# Shaping an antibody interface against a bacterial glutaredoxin domain

Target, a bacterial glutaredoxin domain-containing protein: MKHIIVYVKTGCPWCIGVTNLLKEKGVAHEERNVTQNKAFMDEMVQKSGQSKAPTLDIDGHILADSDKEQVAAYLGL

Starting antibody Fv: VH: QVQLVQSGAEVKKPGASVKVSCKAFGYTLGYQAIHWVRQAPGQGLEWVGWIIPKFGITNYAQKFQGRVTMTRDTSISTAYMELSRLRSDDTAVYYCARDDWLGYALEIWGQGTMVTVSS VL: DIQMTQSPSSVSASVGDRVTIACRASESIRHYLNWYQQRPGKAPQLLIYAIDFLDSGVPSRFSGSGSGTDFTLTINSLQPEDFATYYCQQDGKLPFTFGGGTKLEIK

Backbone model:
Amino acid sequence: MKHIIVYVKTGCPWCIGVTNLLKEKGVAHEERNVTQNKAFMDEMVQKSGQSKAPTLDIDGHILADSDKEQVAAYLGL
Amino acid sequence: QVQLVQSGAEVKKPGASVKVSCKAFGYTLGYQAIHWVRQAPGQGLEWVGWIIPKFGITNYAQKFQGRVTMTRDTSISTAYMELSRLRSDDTAVYYCARDDWLGYALEIWGQGTMVTVSS
Amino acid sequence: DIQMTQSPSSVSASVGDRVTIACRASESIRHYLNWYQQRPGKAPQLLIYAIDFLDSGVPSRFSGSGSGTDFTLTINSLQPEDFATYYCQQDGKLPFTFGGGTKLEIK
């Protein structure tokens, strides 16, 4: 069972695509909205070296600046 | 109203350095990267690098590695680009630009700073 | 580095014409394709991001399309203010790179 954190921005269509993919496939994850929480924004930028969302932390592997196709490919969905 | 205002034109000799400033108005420097893009006379656009002001995180095009330094001073809402060991083909207008909140494009541009390198 | 090739390098057209500008990436850049307009003596301005999202305030006569490596900017019913140079740009892989530009001139 992977531990997945998804950093999202309010109004981000690729963030919505990723979180919908994970919900549809029954993949457990935690969403951290960086628009509403500066501590989550700090985490995302420090982990990825970028300010772009969505960014996923998958058991410590950072998949930055992603979309649902990249996430599906990484997770074998 | 968000605006980026750059320092004035510079004339330099080969081998010198130049430091261009980019002052932000209407918002506080933070998580949105400040990019630097240059345009030689009559030529297209060339990406130089970025800085994420909150953390001082930078990324430079390899062509400029070792010659460019991007910094900021958040107390005066200003980003800087310093280019060293100048040569004549560094003659260009240097733009600063901020990406959008989503991080996908260069939404706000400064007016540009002409840097002329001649002997 | 990802090379961005624009064509044509220049085009002459009349007010009211439809113009299409092509941009090709040397490898897939997925949705990371932006378009900028630069009027003479001015800084570039964002037109379109992520292939087909118009920036705020950009007229609907501008549209973007494409996928993967092949992208198109279309201007329907040209207006006098549209005579400028247009650049595509990828922001999917560092270093970010621009196309060589397409100069749109009044006929």

In the starting model, the heavy chain met a target helix bearing Met41, Asp42 and Val45, along with loops around Lys9 and Gln50. The light chain faced target Trp14, Lys52, Asp65 and Asp67. Numbering runs sequentially along each chain. All structures and binding outcomes here were computed rather than measured.

## The heavy-chain loops CDR-H3 and CDR-H2

The candidate containing threonine in place of heavy-chain Leu102 was predicted to bind more loosely than the start. Leucine had rested against target Lys9 and Cys12, whereas threonine could not be placed reliably, leaving the cause uncertain. The start remained the incumbent, the best design so far.

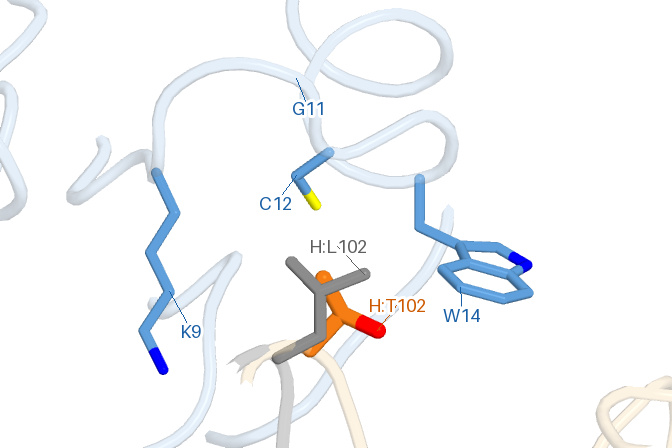
Threonine (orange) in place of heavy-chain Leu102 (gray), with target Lys9, Cys12 and Trp14 (blue). Throughout, dashed lines are the polar contacts of just the one model drawn; only those that persist from model to model count as bonds in the text.

With asparagine in place of heavy-chain Asp100, predicted binding improved greatly. Neither residue touched the target consistently, so contacts did not explain the gain. Removing a negative charge may have favored a useful loop shape. This candidate became the incumbent.

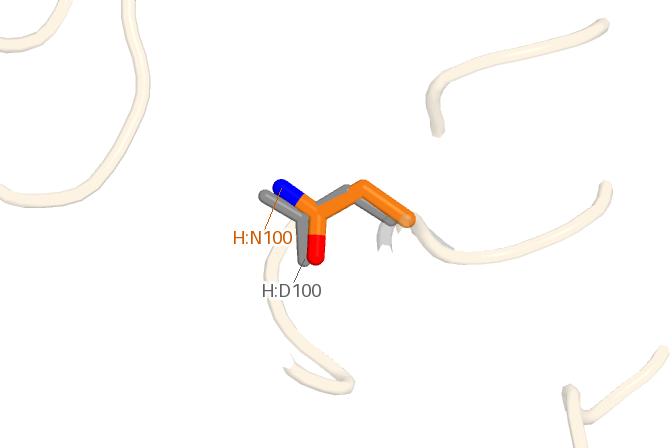
Asparagine in place of heavy-chain Asp100, with no target residue close enough to draw.

The form with isoleucine in place of heavy-chain Phe55 performed far worse than the incumbent in the predictions. The ring had covered target Asp42, Val45 and Gln46, while isoleucine reached only Val45. Packing also disappeared between heavy-chain Ile57 and target Gly49, and between light-chain Arg30 and target Asp67. A broad aromatic face probably suited this helix better.

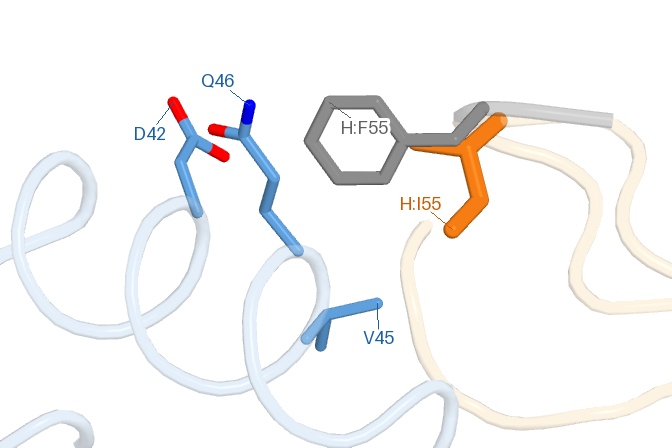
Isoleucine in place of heavy-chain Phe55, with target Asp42, Val45 and Gln46.

For threonine in place of heavy-chain Gly103, the computed verdict was much better binding. Glycine had only grazed the target. Threonine packed against target Trp14 and hydrogen-bonded through its backbone to Lys52, while heavy-chain Trp101 gained a hydrogen bond to target Thr35. The added side chain plausibly filled space and steadied the loop. It joined Asn100 in the incumbent.

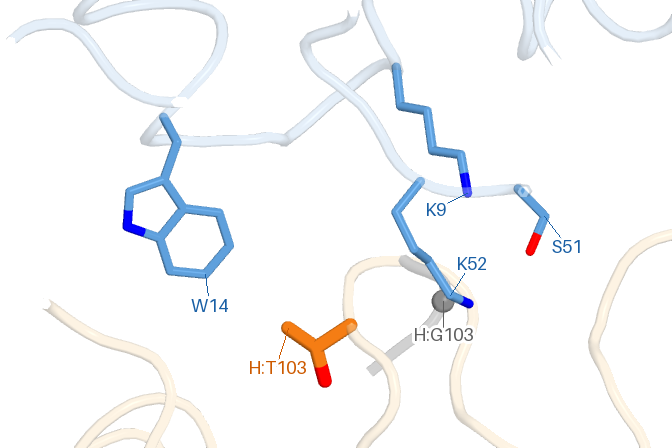
Threonine in place of heavy-chain Gly103, with target Lys9, Trp14, Ser51 and Lys52.

## Around target Trp14 and the Asp42 helix

Giving the binder methionine in place of light-chain Phe53 produced little change in predicted binding. Phenylalanine had brushed target Pro13 and Trp14, and flexible methionine settled against Trp14. The closer contact brought no clear benefit, so phenylalanine stayed.

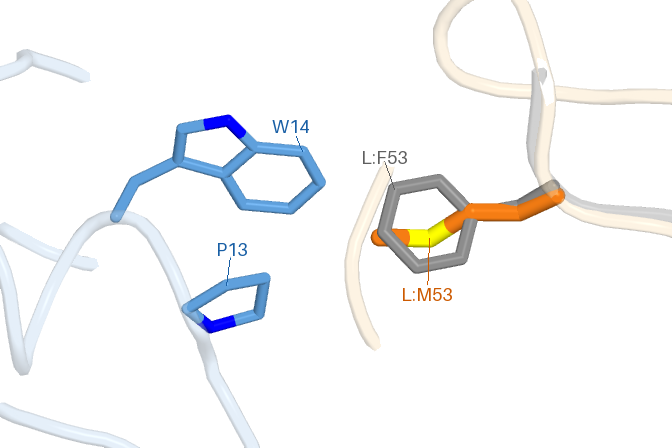
Methionine in place of light-chain Phe53, with target Pro13 and Trp14.

The sequence containing arginine in place of heavy-chain Tyr31 was modelled as binding more loosely. Tyrosine had lain against target Lys38, Met41 and Asp42, hydrogen-bonding to Asp42 and, through its backbone, to Ser51. Arginine formed a salt bridge with Asp42 but lost the Ser51 bond and brought positive charge near Lys38. Those costs may have outweighed the bridge.

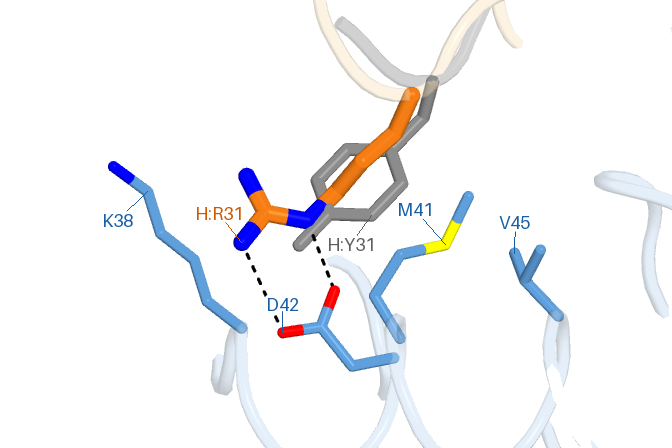
Arginine in place of heavy-chain Tyr31, with target Lys38, Met41 and Asp42.

With valine in place of light-chain His31, predicted binding suffered badly. Both residues contacted target Trp14, but neighboring light-chain Tyr32 lost its packing against target Asp65. Histidine may therefore have helped position the loop.

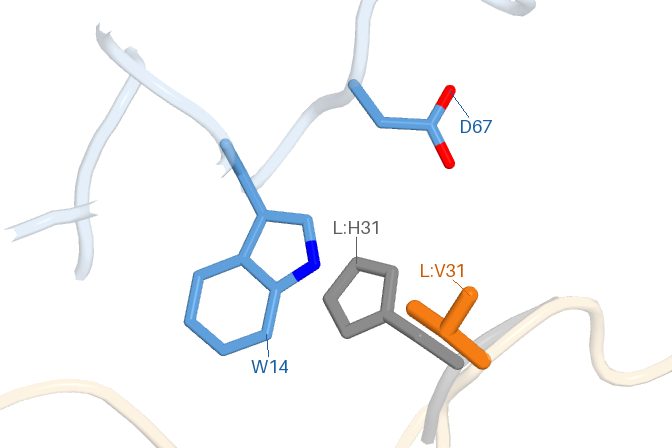
Valine in place of light-chain His31, with target Trp14 and Asp67.

The form with leucine in place of heavy-chain Ile52 was predicted to perform on a par with the incumbent. It kept contact with target Val45 and exchanged Gln50 for Ser51, suggesting room for either hydrophobic shape. Isoleucine stayed.

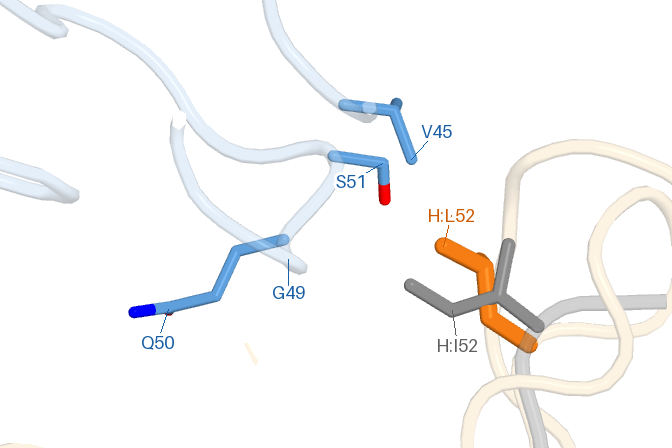
Leucine in place of heavy-chain Ile52, with target Val45, Gln50 and Ser51.

## CDR-H3 and CDR-L1

Valine in place of heavy-chain Leu102 meant weaker predicted binding. Leucine's contacts with target Lys9 and Cys12 gave way to glancing ones with Lys52 and Ala53, and heavy-chain Trp101 lost its hydrogen bond to target Thr35. Like threonine, valine is short and branches near the backbone, so both probably lacked the necessary reach.

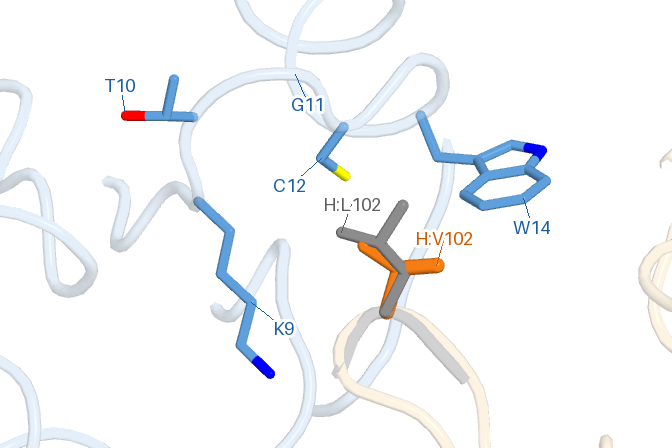
Valine in place of heavy-chain Leu102, with target Lys9, Gly11 and Cys12.

When the binder took on leucine in place of light-chain His31, the result was a large loss of computed binding. Contact with target Trp14 survived, but light-chain Tyr32 again stopped packing against target Asp65. Extra length over valine apparently could not substitute for histidine's flat, polar ring.

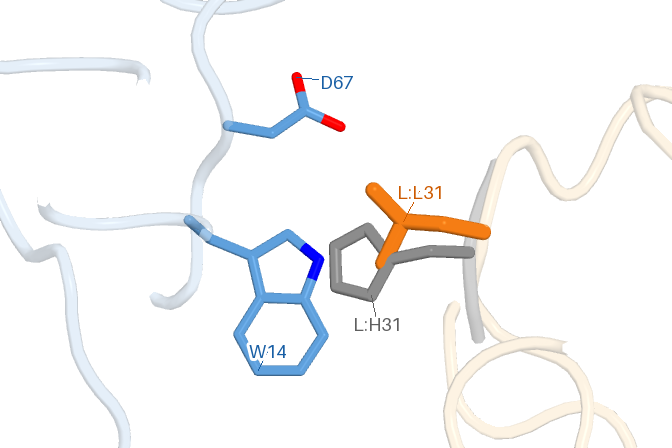
Leucine in place of light-chain His31, with target Trp14 and Asp67.

The candidate containing tyrosine in place of heavy-chain Trp101 was predicted to bind about as tightly. Tyrosine preserved the hydrogen bonds to target Lys9 and Thr35 and the packing against Lys9 and Met41. It also leaned on Thr35, while heavy-chain Leu102 reached target Gly11. Either hydrogen-bonding aromatic seemed adequate, and tryptophan stayed.

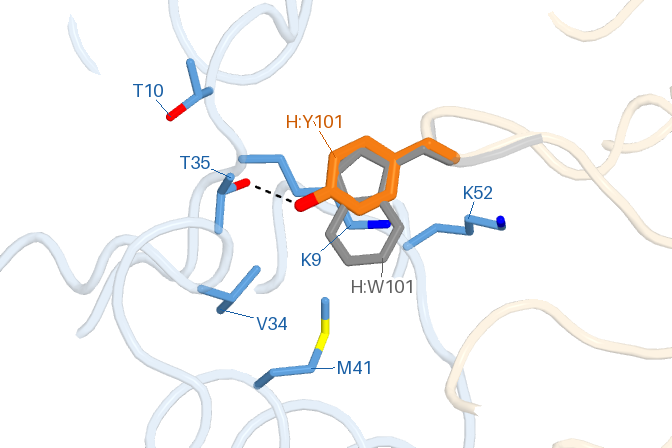
Tyrosine in place of heavy-chain Trp101, with target Lys9, Thr35 and Met41.

With aspartate in place of heavy-chain Thr103, modelled binding suffered. Threonine's packing against target Trp14 and its backbone bond to Lys52 faded to marginal contact. Despite the nearby lysine, a carboxylate was probably a poor partner for the tryptophan ring.

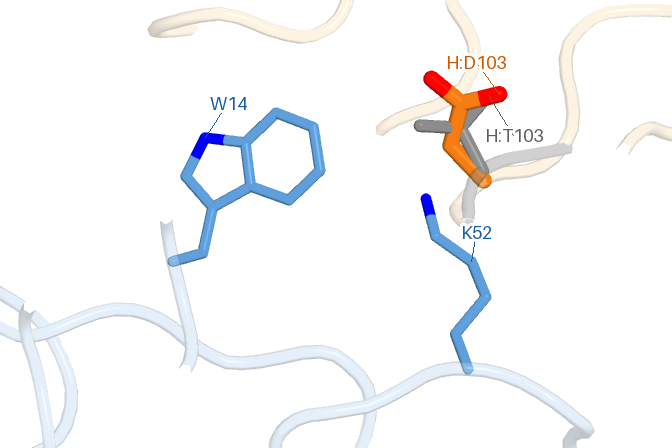
Aspartate in place of heavy-chain Thr103, with target Trp14 and Lys52.

The form with isoleucine in place of light-chain His31 was predicted to perform far worse than the incumbent. It still touched target Trp14, but packing was lost between light-chain Tyr32 and target Asp65, and between heavy-chain Ile52 and target Val45. As with valine and leucine, hydrophobic contact alone appeared insufficient.

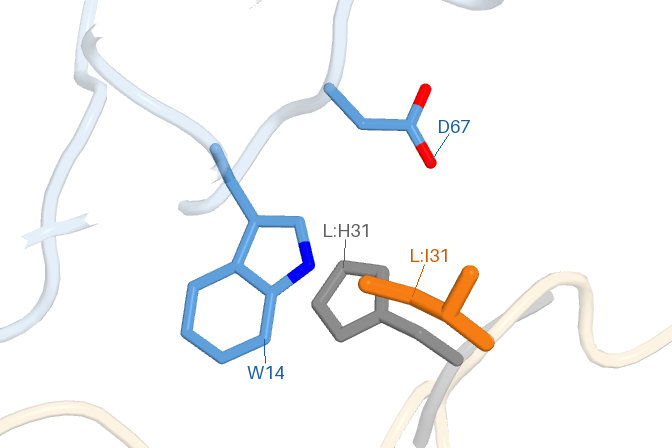
Isoleucine in place of light-chain His31, with target Trp14 and Asp67.

For histidine in place of heavy-chain Leu102, computed binding came out about the same, and leucine stayed. Histidine kept contact with target Cys12 but not Lys9, and heavy-chain Trp101 lost its bond to target Thr35. Valine had shared both losses, so reaching Cys12 may have been what distinguished the tolerated residues.

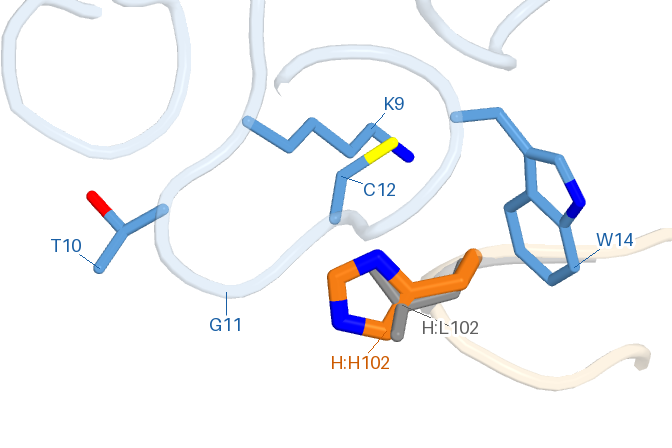
Histidine in place of heavy-chain Leu102, with target Lys9, Gly11 and Cys12.

Putting lysine in place of heavy-chain Asp99 resulted in a steep loss of predicted binding. Aspartate had formed a salt bridge with target Lys52. The mutation plausibly turned attraction into repulsion, although the modelled geometry was too uncertain to confirm this.

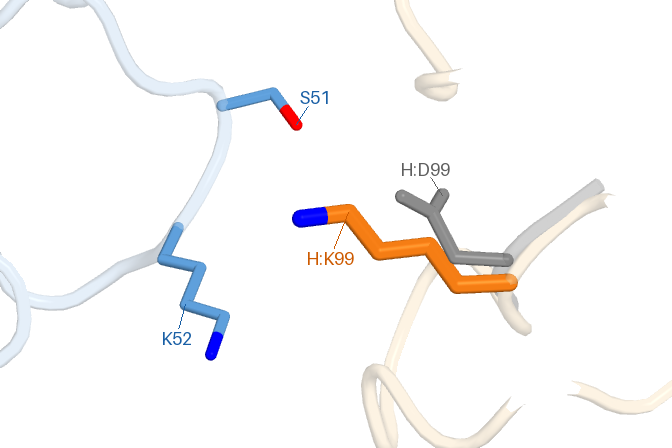
Lysine in place of heavy-chain Asp99, with target Ser51 and Lys52.

## Facing target Asp42 and Asp65

The sequence containing aspartate in place of heavy-chain Lys54 bound with essentially unchanged predicted tightness. Lysine had bridged to target Asp42 while sitting near the like charge of Lys38, which aspartate only skimmed. Heavy-chain Tyr31 gained a hydrogen bond to target Lys38, and heavy-chain Ile52 lost its packing against target Val45. Gains and losses seemingly cancelled, and lysine stayed.

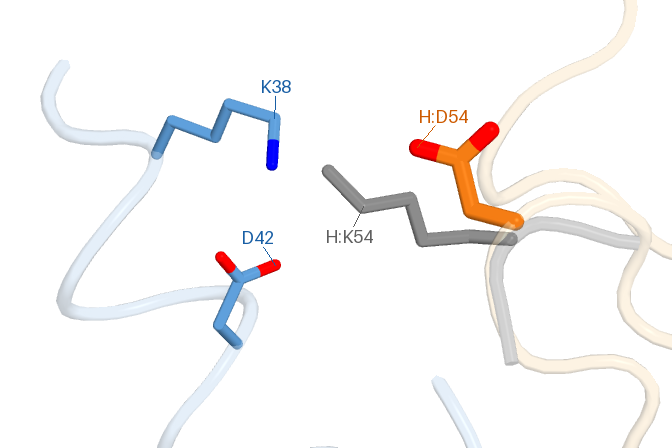
Aspartate in place of heavy-chain Lys54, with target Lys38 and Asp42.

With leucine in place of heavy-chain Tyr31, predicted binding declined. Leucine touched target Met41 and Val45 but gave up the packing against Lys38 and Asp42 and the hydrogen bonds to Asp42 and Ser51. Together with the arginine result, this suggested a preference for an uncharged ring with a polar tip.

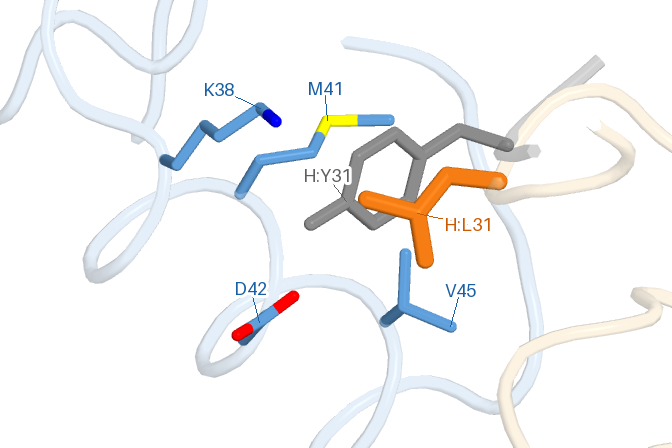
Leucine in place of heavy-chain Tyr31, with target Lys38, Met41, Asp42 and Val45.

The form with lysine in place of light-chain Tyr32 performed better than the incumbent in the predictions. Tyrosine had packed against target Asp65 and hydrogen-bonded to its backbone. Lysine formed a salt bridge instead, probably a better match for that acidic side chain. The mutation was kept.

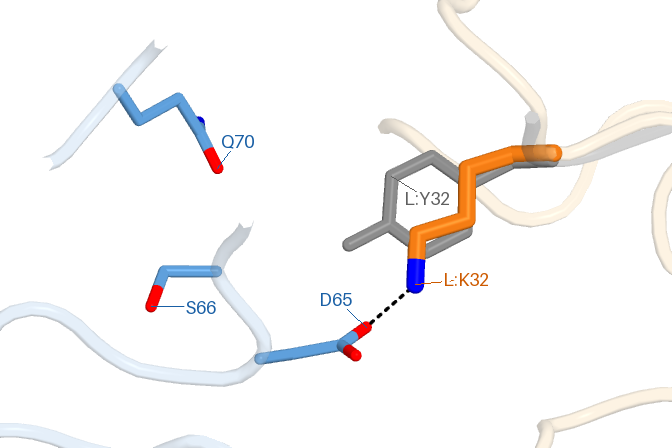
Lysine in place of light-chain Tyr32, with target Asp65, Ser66 and Gln70.

## The whole interface

The best design combined heavy-chain Asn100 and Thr103 with light-chain Lys32. Its interface was modelled with confidence, and its predicted binding was far better than that of the start.

Final sequence: VH: QVQLVQSGAEVKKPGASVKVSCKAFGYTLGYQAIHWVRQAPGQGLEWVGWIIPKFGITNYAQKFQGRVTMTRDTSISTAYMELSRLRSDDTAVYYCARDNWLTYALEIWGQGTMVTVSS VL: DIQMTQSPSSVSASVGDRVTIACRASESIRHKLNWYQQRPGKAPQLLIYAIDFLDSGVPSRFSGSGSGTDFTLTINSLQPEDFATYYCQQDGKLPFTFGGGTKLEIK

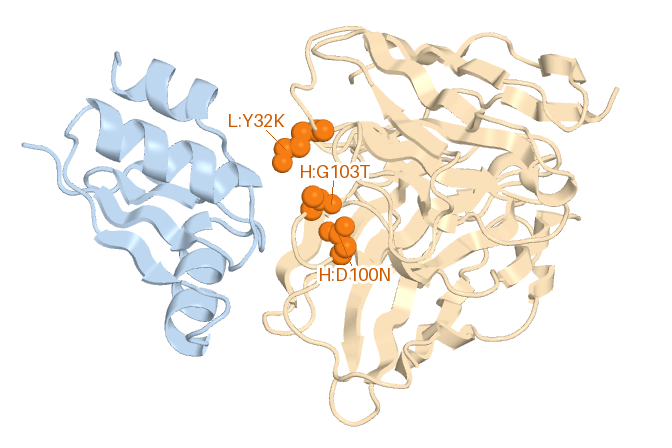
The final complex, with the target pale blue, the binder pale orange and side chains that differ from the start as orange spheres.

In heavy-chain CDR-H3, the predictions favored acidic Asp99 opposite target Lys52, neutral asparagine at 100, and threonine rather than glycine or aspartate at 103, against target Trp14. Position 101 accepted tryptophan or tyrosine, while 102 did best with leucine or histidine, long enough to reach target Cys12. Along the target's Asp42 helix, they favored aromatic heavy-chain Tyr31 and Phe55, with more latitude at heavy-chain positions 52 and 54.

On the light chain, the predictions favored His31 against target Trp14 and positive Lys32 opposite target Asp65, while position 53 tolerated methionine. They argued against aliphatic residues at light-chain 31 and, on the heavy chain, against arginine or leucine at 31, isoleucine at 55, positive charge at 99 and short, branched side chains at 102.